# Editing a nanobody against a bacterial rhodanese-like protein

The target was a bacterial protein containing a rhodanese-like domain, and the binder was a nanobody, a single antibody domain of 114 residues.

Target sequence: MVIRKFSEKDSRTDSPASRLPQTKMNPYGAPEITATEAADLIAEGALLLMDVREDDEMDGARLMAPTTVHVALSRLSTDQESALGPEFRNKETRIAVISDHGVRSAQVTMWLRRKGWRHTVNVRGGYQAWQREVKGRVDSH

Starting nanobody: QVQLVESGGGLVQAEGSLRLSCLVSGDWGYIYFDGWYRQAPGKQREFVARILLFGRIEYADSVRGRFTISKDNSKKTLYLQMGSLQPEDTAVYYCRLPRLGKYWGQGTQVTVSS

Backbone model:
Amino acid sequence: MVIRKFSEKDSRTDSPASRLPQTKMNPYGAPEITATEAADLIAEGALLLMDVREDDEMDGARLMAPTTVHVALSRLSTDQESALGPEFRNKETRIAVISDHGVRSAQVTMWLRRKGWRHTVNVRGGYQAWQREVKGRVDSH
Amino acid sequence: QVQLVESGGGLVQAEGSLRLSCLVSGDWGYIYFDGWYRQAPGKQREFVARILLFGRIEYADSVRGRFTISKDNSKKTLYLQMGSLQPEDTAVYYCRLPRLGKYWGQGTQVTVSS
Repeated sequence: MVIRKFSEKDSRTDSPASRLPQTKMNPYGAPEITATEAADLIAEGALLLMDVREDDEMDGARLMAPTTVHVALSRLSTDQESALGPEFRNKETRIAVISDHGVRSAQVTMWLRRKGWRHTVNVRGGYQAWQREVKGRVDSH
Repeated sequence: QVQLVESGGGLVQAEGSLRLSCLVSGDWGYIYFDGWYRQAPGKQREFVARILLFGRIEYADSVRGRFTISKDNSKKTLYLQMGSLQPEDTAVYYCRLPRLGKYWGQGTQVTVSS
């Protein structure tokens, strides 16, 4: 039996673990958008950002983007469509779904698309990519 | 922080059975398991079984009918019951925890002898 300790902070640092055989991060076939593209569309008022991370992932890691809604995956898993607020009433709404690494959100993307939100996309690389591509570009005043 | 422990592998004769476990312990209140993957020597890591959001289960064609994936949320444990094992099932088996991103555990070795 091999025991390995893992901290979520450790997972946010790209390490030599990337030398392991690559596994497709989005095996569900979810359509994707980059964090940069998502941020641009949000700034134009053209995209709703749906954050499906758990509450314990939010300490020090909040997204600072307008039009962001938080629907934790645990809540979505339990309540399904009932977890969705009025922001989701119009199924023509363009939605980008984000999780920490783009894996959980890819499955949520496919679920939303099957339920009729056909303009839903996954943020490739998740919050980690957002921090690299967007937070470094957007200075607060 | 969490700990991930994969276990239950070993050496077994063809047509035998094994039950793999993936136990997660630590601070996370909700554990979302994707599923099981395996890697045989000299081959790419391949999908074995997964539990989708809301409980739908998928199996690779090569294991359908022989393997059963399940989970126990209260124990934060994912299982793989493997039956009718064949030498071609020999591999290191990994569970996937999407919140860990690109990180994979050490896995558990399954060796099926003729």

The site combined helices and loops. The target's helices supplied a largely hydrophobic patch around Leu73, Leu76, Val108 and Trp111, the polar Gln107, and charged residues such as Asp56, Glu57 and Arg104. Its loops added Lys24, Met25, Tyr28, Gln80 and His101, among others. Numbering runs sequentially along each chain, without an antibody numbering scheme.

Everything said here about structures and binding comes from computational prediction, not measurement. Each mutant was made from the best design so far, called the template, and compared with it.

## Leu53 to Phe

Changing Leu53 to Phe in the nanobody's CDR2 loop gave a predicted gain. Leucine had rested against the target's Leu73 and Gln107, with a backbone hydrogen bond to the latter. Phenylalanine kept these, reached the target's Leu76, Ser77, Val108 and Trp111, and added a backbone hydrogen bond to Ser77. The larger, wholly nonpolar ring probably filled the hydrophobic patch better. This mutant became the template.

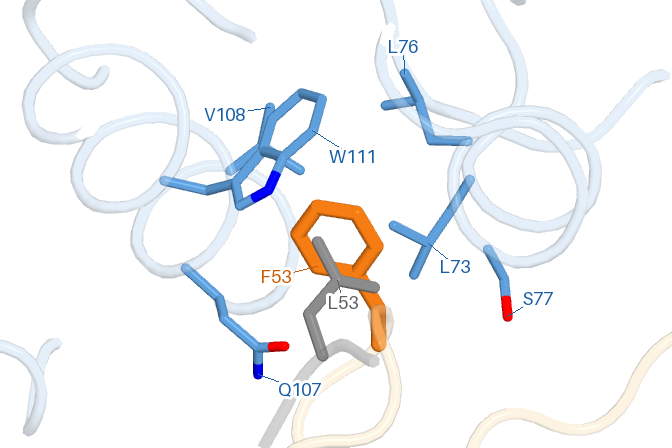
Leu53 to Phe among the target's Leu73, Leu76, Ser77, Gln107, Val108 and Trp111, with the old side chain gray, the new one orange and target residues blue. Only one of the repeated predictions is pictured each time, with dashes for its possible hydrogen bonds; only those that persist from model to model count as bonds in the text.

## Phe54 to Trp and Arg96 to Ser

The mutant combining Phe54 to Trp in CDR2 with Arg96 to Ser in CDR3 ranked higher. Tryptophan retained phenylalanine's contacts with the target's Gln80 and Trp111, and its broader ring also met Gln107. Arginine had only grazed several target residues, and serine brushed just Lys24.

The nanobody shifted, so that its Gly101 formed a backbone hydrogen bond with the target's Lys24 and its Trp104 leaned on the same lysine. Either edit could have been responsible for the gain, and both were carried forward in the new template.

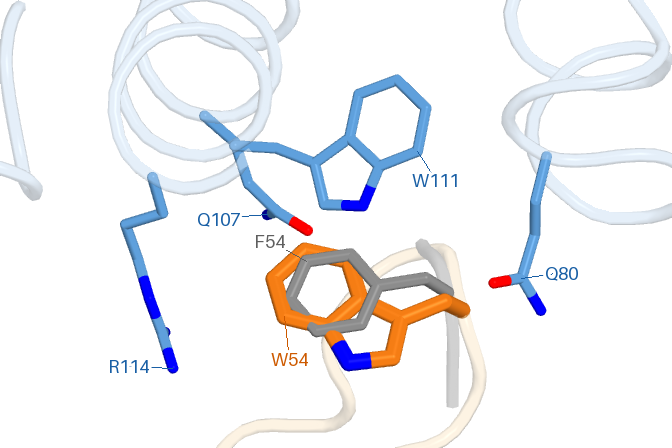
Phe54 to Trp beside the target's Gln80, Gln107, Trp111 and Arg114.

## Pro98 to Arg and Gly101 to Tyr

With Pro98 changed to Arg and Gly101 to Tyr, both in CDR3, the nanobody was far less likely to bind, by the model. No reliable binding position emerged. In the template, proline lay against the target's Val103 and Arg104, and glycine bonded to its Lys24. Replacing both a rigid proline and a flexible glycine may have reshaped the loop, though their effects could not be separated.

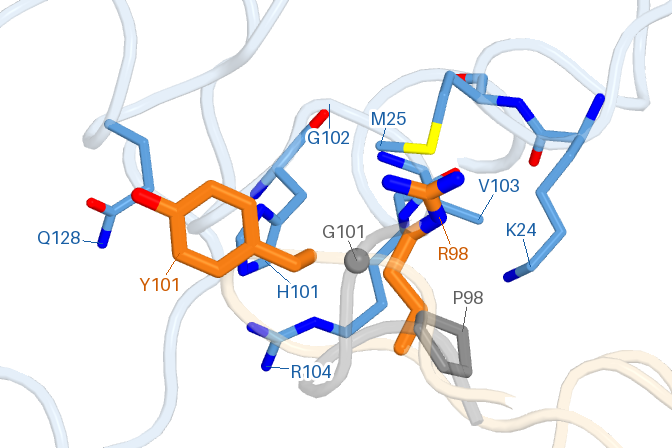
Pro98 to Arg and Gly101 to Tyr, laid onto the template's pose near the target's Lys24, Met25, His101, Val103 and Arg104.

## Trp54 to Asn and Lys102 to Phe

Trp54 to Asn in CDR2, together with Lys102 to Phe in CDR3, produced a large predicted loss. The model could not place this mutant with confidence. Small, polar asparagine was unlikely to cover the target's Gln80, Gln107 and Trp111 as tryptophan had, but losing the lysine that lay along the target's Met25 may also have mattered.

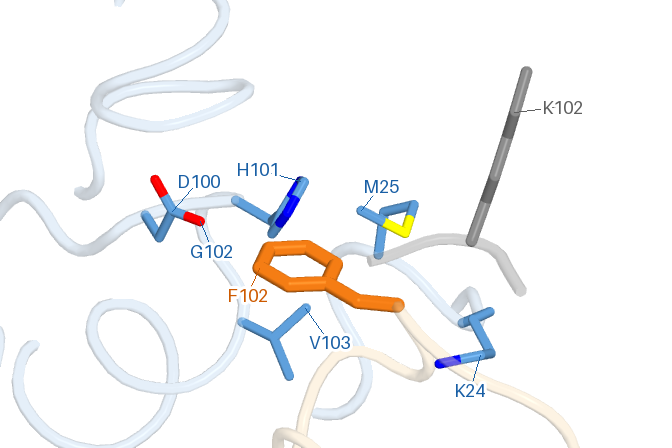
Lys102 to Phe, laid onto the template's pose near the target's Lys24, Met25, His101 and Val103.

## Arg99 to Tyr

Replacing Arg99 in CDR3 with Tyr was predicted to be very damaging. Arginine had formed salt bridges with the target's Asp56 and Glu57, despite sitting near the like charge of its Arg104. Tyrosine still touched Glu57 and Arg104 but made no salt bridges, and the nanobody moved. The attraction to the acidic pair apparently outweighed any repulsion.

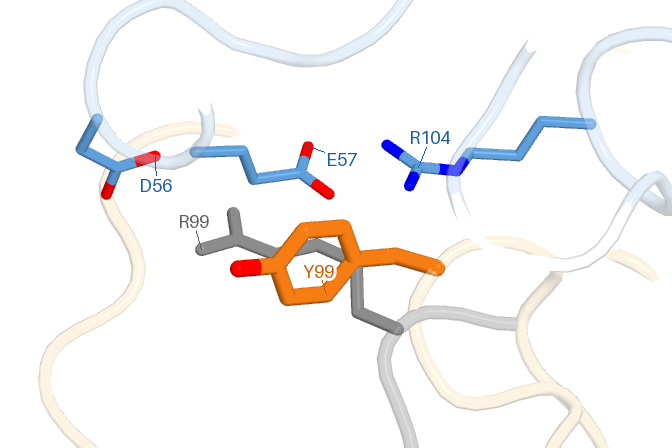
Arg99 to Tyr by the target's Asp56, Glu57 and Arg104, with the template laid onto the mutant's pose.

## Leu52 to Phe

The Leu52 to Phe mutant, in CDR2, scored below the template. Phenylalanine kept leucine's contact with the target's Gln107 and added its Tyr28. However, the pose changed and the nanobody's Trp54 left the target's Gln80. Making room for the ring may have cost more than the new contact returned.

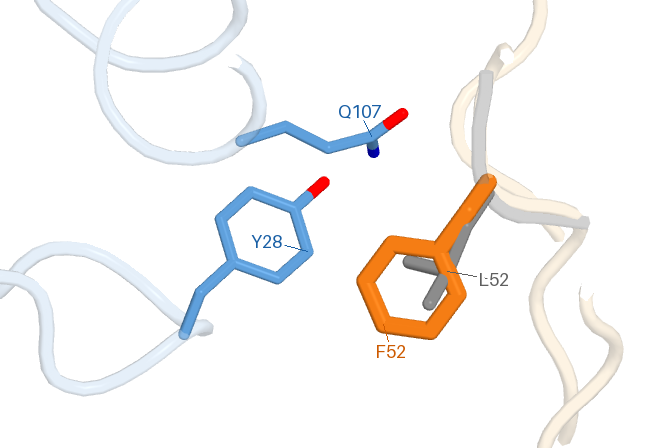
Leu52 to Phe by the target's Tyr28 and Gln107, with the template laid onto the mutant's pose.

## Gly29 to Lys and Leu100 to Asn

Pairing Gly29 to Lys in CDR1 with Leu100 to Asn in CDR3 ranked far lower. Glycine had made a backbone hydrogen bond to the target's Asp56, whereas lysine found no lasting partner, despite its complementary charge. Position 100 only skimmed the target's His101 before and after. As the nanobody shifted, its Tyr32 and Gly101 lost their hydrogen bonds too. The contacts cast more suspicion on the glycine edit, but it was not tested alone.

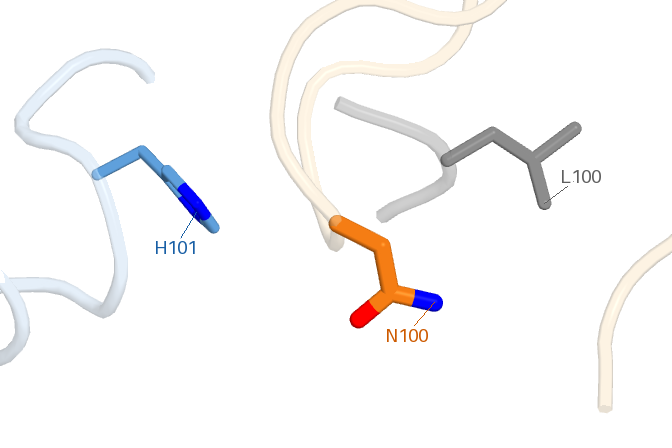
Leu100 to Asn near the target's His101, with the template laid onto the mutant's pose.

## Tyr30 to Gly and Phe53 to Ile

A large predicted loss followed Tyr30 to Gly in CDR1 and Phe53 to Ile in CDR2. The complex had no dependable predicted arrangement. Tyrosine had covered the target's Glu54 and Ser74, and phenylalanine had occupied the hydrophobic patch. Removing both rings presumably took away too much contact surface, although the share of each was unknown.

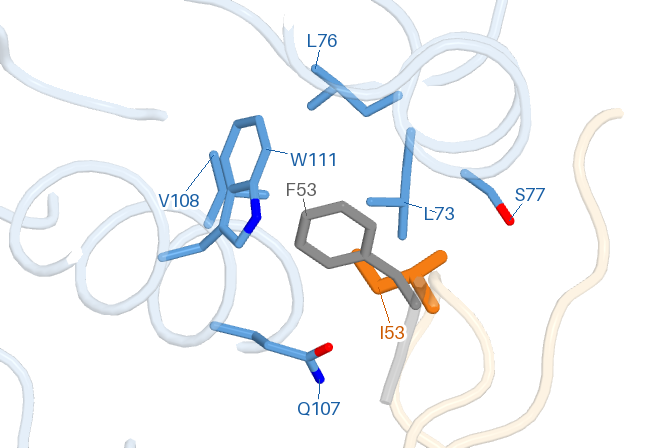
Phe53 to Ile, laid onto the template's pose among the target's Leu73, Leu76, Val108 and Trp111.

## Arg56 to Ser and Gly101 to Tyr

The nanobody carrying Arg56 to Ser in CDR2 and Gly101 to Tyr in CDR3 scored far below the template. Neither arginine nor serine at position 56 engaged the target consistently. Tyrosine settled against the target's His101 and Val103, but glycine's hydrogen bond to Lys24 disappeared and the pose moved. The added packing seemed a poor substitute, though an indirect effect of the serine remained possible.

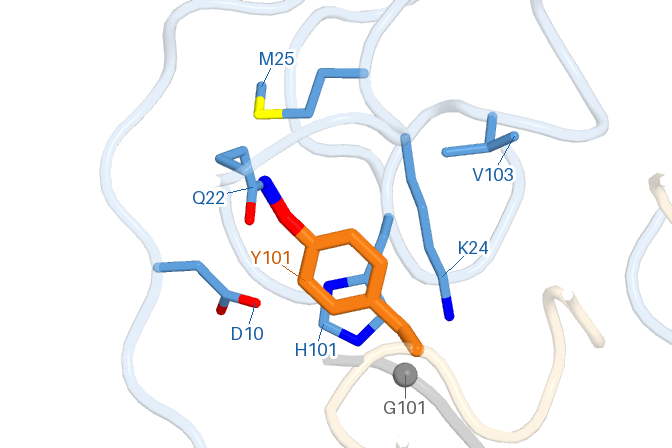
Gly101 to Tyr near the target's Lys24, Met25, His101 and Val103, with the template laid onto the mutant's pose.

## Tyr32 to Lys

Swapping Tyr32 in CDR1 for Lys made binding much less likely, by the model. Lysine preserved the contact with the target's Leu73 but lost tyrosine's hydrogen bond to Gln107. The nanobody's Gly29 also let go of the target's Asp56. Tyrosine probably suited this spot because it offered a ring to the leucine and a polar tip to the glutamine.

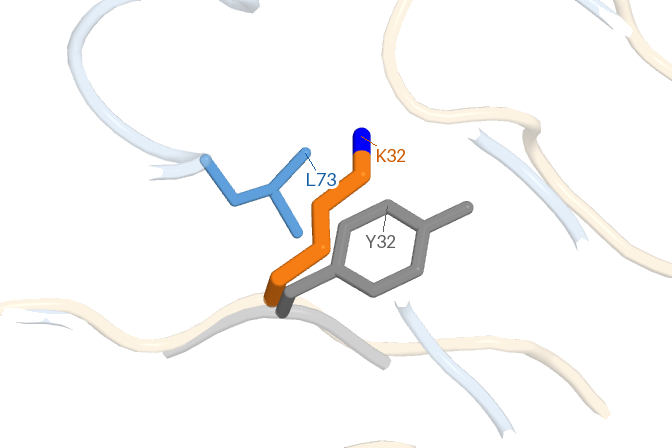
Tyr32 to Lys beside the target's Leu73, with the template laid onto the mutant's pose.

## Gly101 to Ser

On its own, Gly101 to Ser in CDR3 ranked far lower. The backbone hydrogen bond to the target's Lys24 vanished, serine hardly reached the target's His101, and the nanobody was displaced. Since even a small side chain was this costly, the loop may have needed a backbone shape or close approach that only glycine allowed. That would also fit both mutants with tyrosine here.

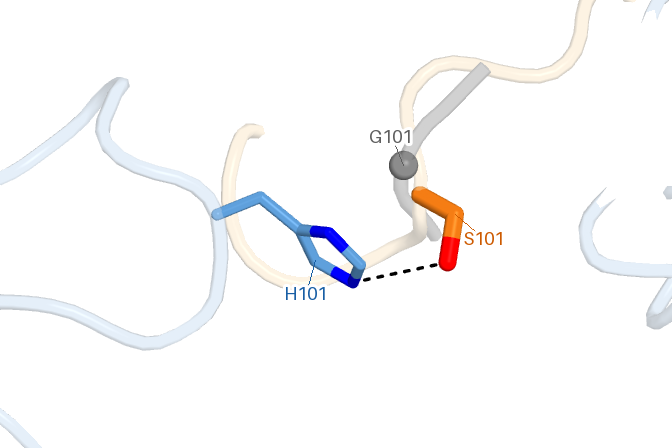
Gly101 to Ser near the target's His101, with the template laid onto the mutant's pose.

## Gly101 to Gln and Tyr103 to Arg

Two CDR3 edits, Gly101 to Gln and Tyr103 to Arg, were together predicted to be highly damaging. Glycine's bond and tyrosine's faint contact, both with the target's Lys24, were lost, and neither new residue held on to the target. In the altered pose, the nanobody's Pro98 also left the target's Val103. The result agreed with a need for glycine, leaving arginine's part unresolved.

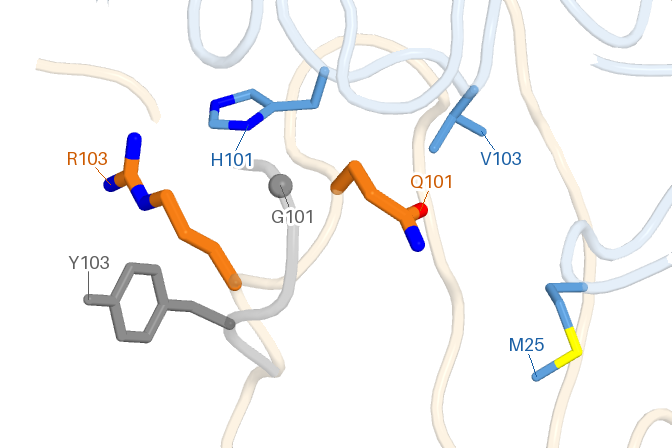
Gly101 to Gln and Tyr103 to Arg near the target's Met25, His101 and Val103.

## Tyr30 to Leu and Pro98 to Glu

Tyr30 to Leu in CDR1 plus Pro98 to Glu in CDR3 scored far below the template. Leucine lost tyrosine's contacts with the target's Glu54 and Ser74. Glutamate stayed against the target's Val103 and gained a salt bridge to its Arg104 and a hydrogen bond to its His101, but sat near its negatively charged Asp100. The pose shifted, breaking hydrogen bonds from the nanobody's Gly29 and Tyr32. The new polar contacts apparently could not offset these losses.

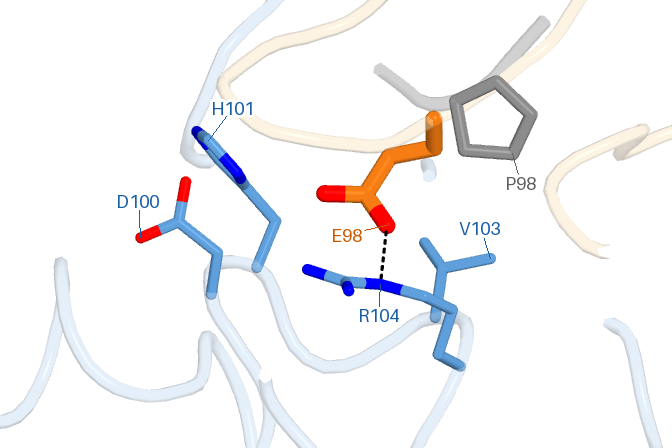
Pro98 to Glu among the target's Asp100, His101, Val103 and Arg104, with the template laid onto the mutant's pose.

## Leu52 to Phe and Ser96 to Asp

Combining Leu52 to Phe in CDR2 with Ser96 to Asp in CDR3 gave a predicted loss. Aspartate turned serine's glancing contact with the target's Lys24 into a salt bridge. Phenylalanine again added the target's Tyr28, while the nanobody moved and its Trp54 parted from the target's Gln80. The salt bridge did not rescue the phenylalanine mutant, and aspartate's value alone went untested.

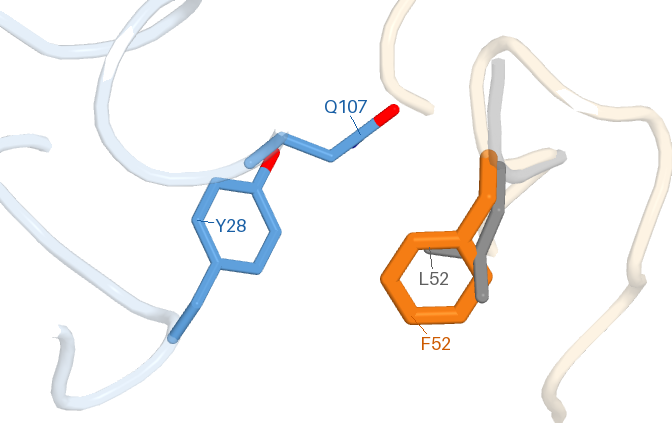
Leu52 to Phe by the target's Tyr28 and Gln107, with the template laid onto the mutant's pose.

## Tyr30 to Ala and Arg99 to Lys

The mutant with Tyr30 to Ala in CDR1 and Arg99 to Lys in CDR3 was much less likely to bind, by the model. Alanine lost the target's Ser74 and scarcely met its Glu54. Lysine kept the salt bridge to the target's Asp56 but not to Glu57, perhaps because its compact charged tip spans less than arginine's. The nanobody's Tyr32 also traded its hydrogen bond with the target's Gln107 for one with Ser74. Either edit could have driven the loss.

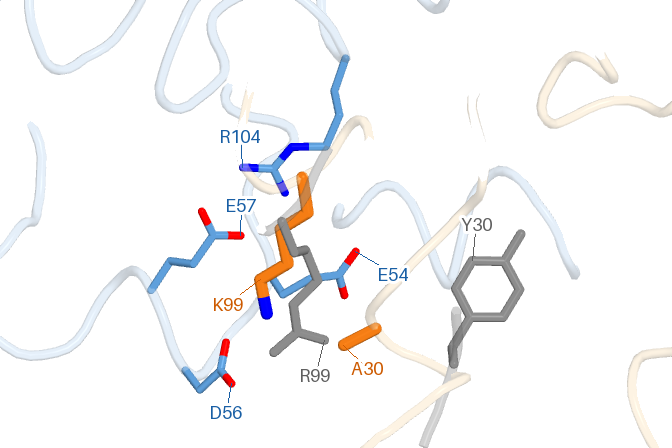
Arg99 to Lys and Tyr30 to Ala near the target's Glu54, Asp56, Glu57 and Arg104, with the template laid onto the mutant's pose.

## Phe53 to Tyr

Changing Phe53 in CDR2 to Tyr was predicted to be severely damaging. This single added hydroxyl left the model unable to settle on a complex. Phenylalanine had nestled among the target's Leu73, Leu76, Val108 and Trp111, where a hydroxyl may have lacked room or a hydrogen-bonding partner.

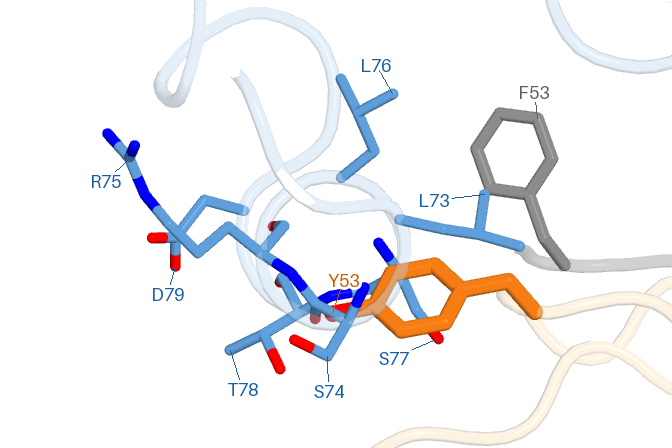
Phe53 to Tyr, laid onto the template's pose beside the target's Leu73, Ser74, Leu76 and Ser77.

## The final design

The best design carried Leu53 to Phe, Phe54 to Trp and Arg96 to Ser. It ranked far higher than the starting nanobody, and its interface was predicted with confidence.

Final nanobody: QVQLVESGGGLVQAEGSLRLSCLVSGDWGYIYFDGWYRQAPGKQREFVARILFWGRIEYADSVRGRFTISKDNSKKTLYLQMGSLQPEDTAVYYCSLPRLGKYWGQGTQVTVSS

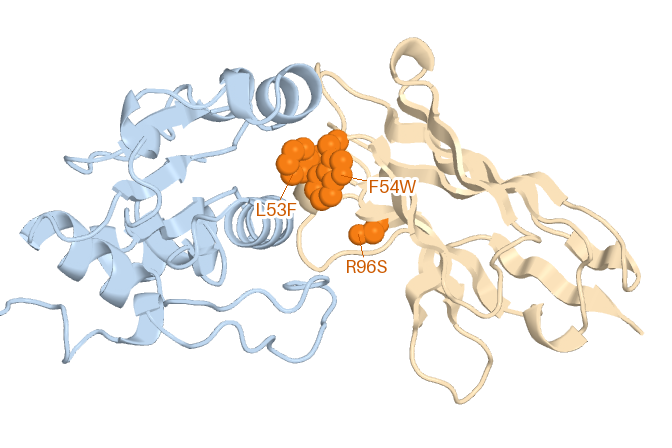
The final complex, with the target pale blue, the nanobody pale orange and side chains that differ from the start shown as orange spheres.

## What this target wants from a binder

The predictions favored a large nonpolar ring, phenylalanine, at nanobody position 53, set into the target's hydrophobic patch. Single edits also supported Arg99 for the target's Asp56 and Glu57, Tyr32 for its Leu73 and Gln107, Gly101 for the backbone bond to its Lys24, and leucine over phenylalanine at position 52.

The nanobody's Trp54, Ser96, Gly29, Tyr30, Pro98 and Lys102 belonged to the favored design too, but were only changed alongside other residues, so the case for each was weaker.

The predictions argued against a hydroxyl on the ring at position 53, losing the positive charge at 99, lysine at 32, and the side chains tried at 101. They also warned against judging an edit by its new contacts alone, since added rings and salt bridges often came with a shifted pose and lost contacts elsewhere.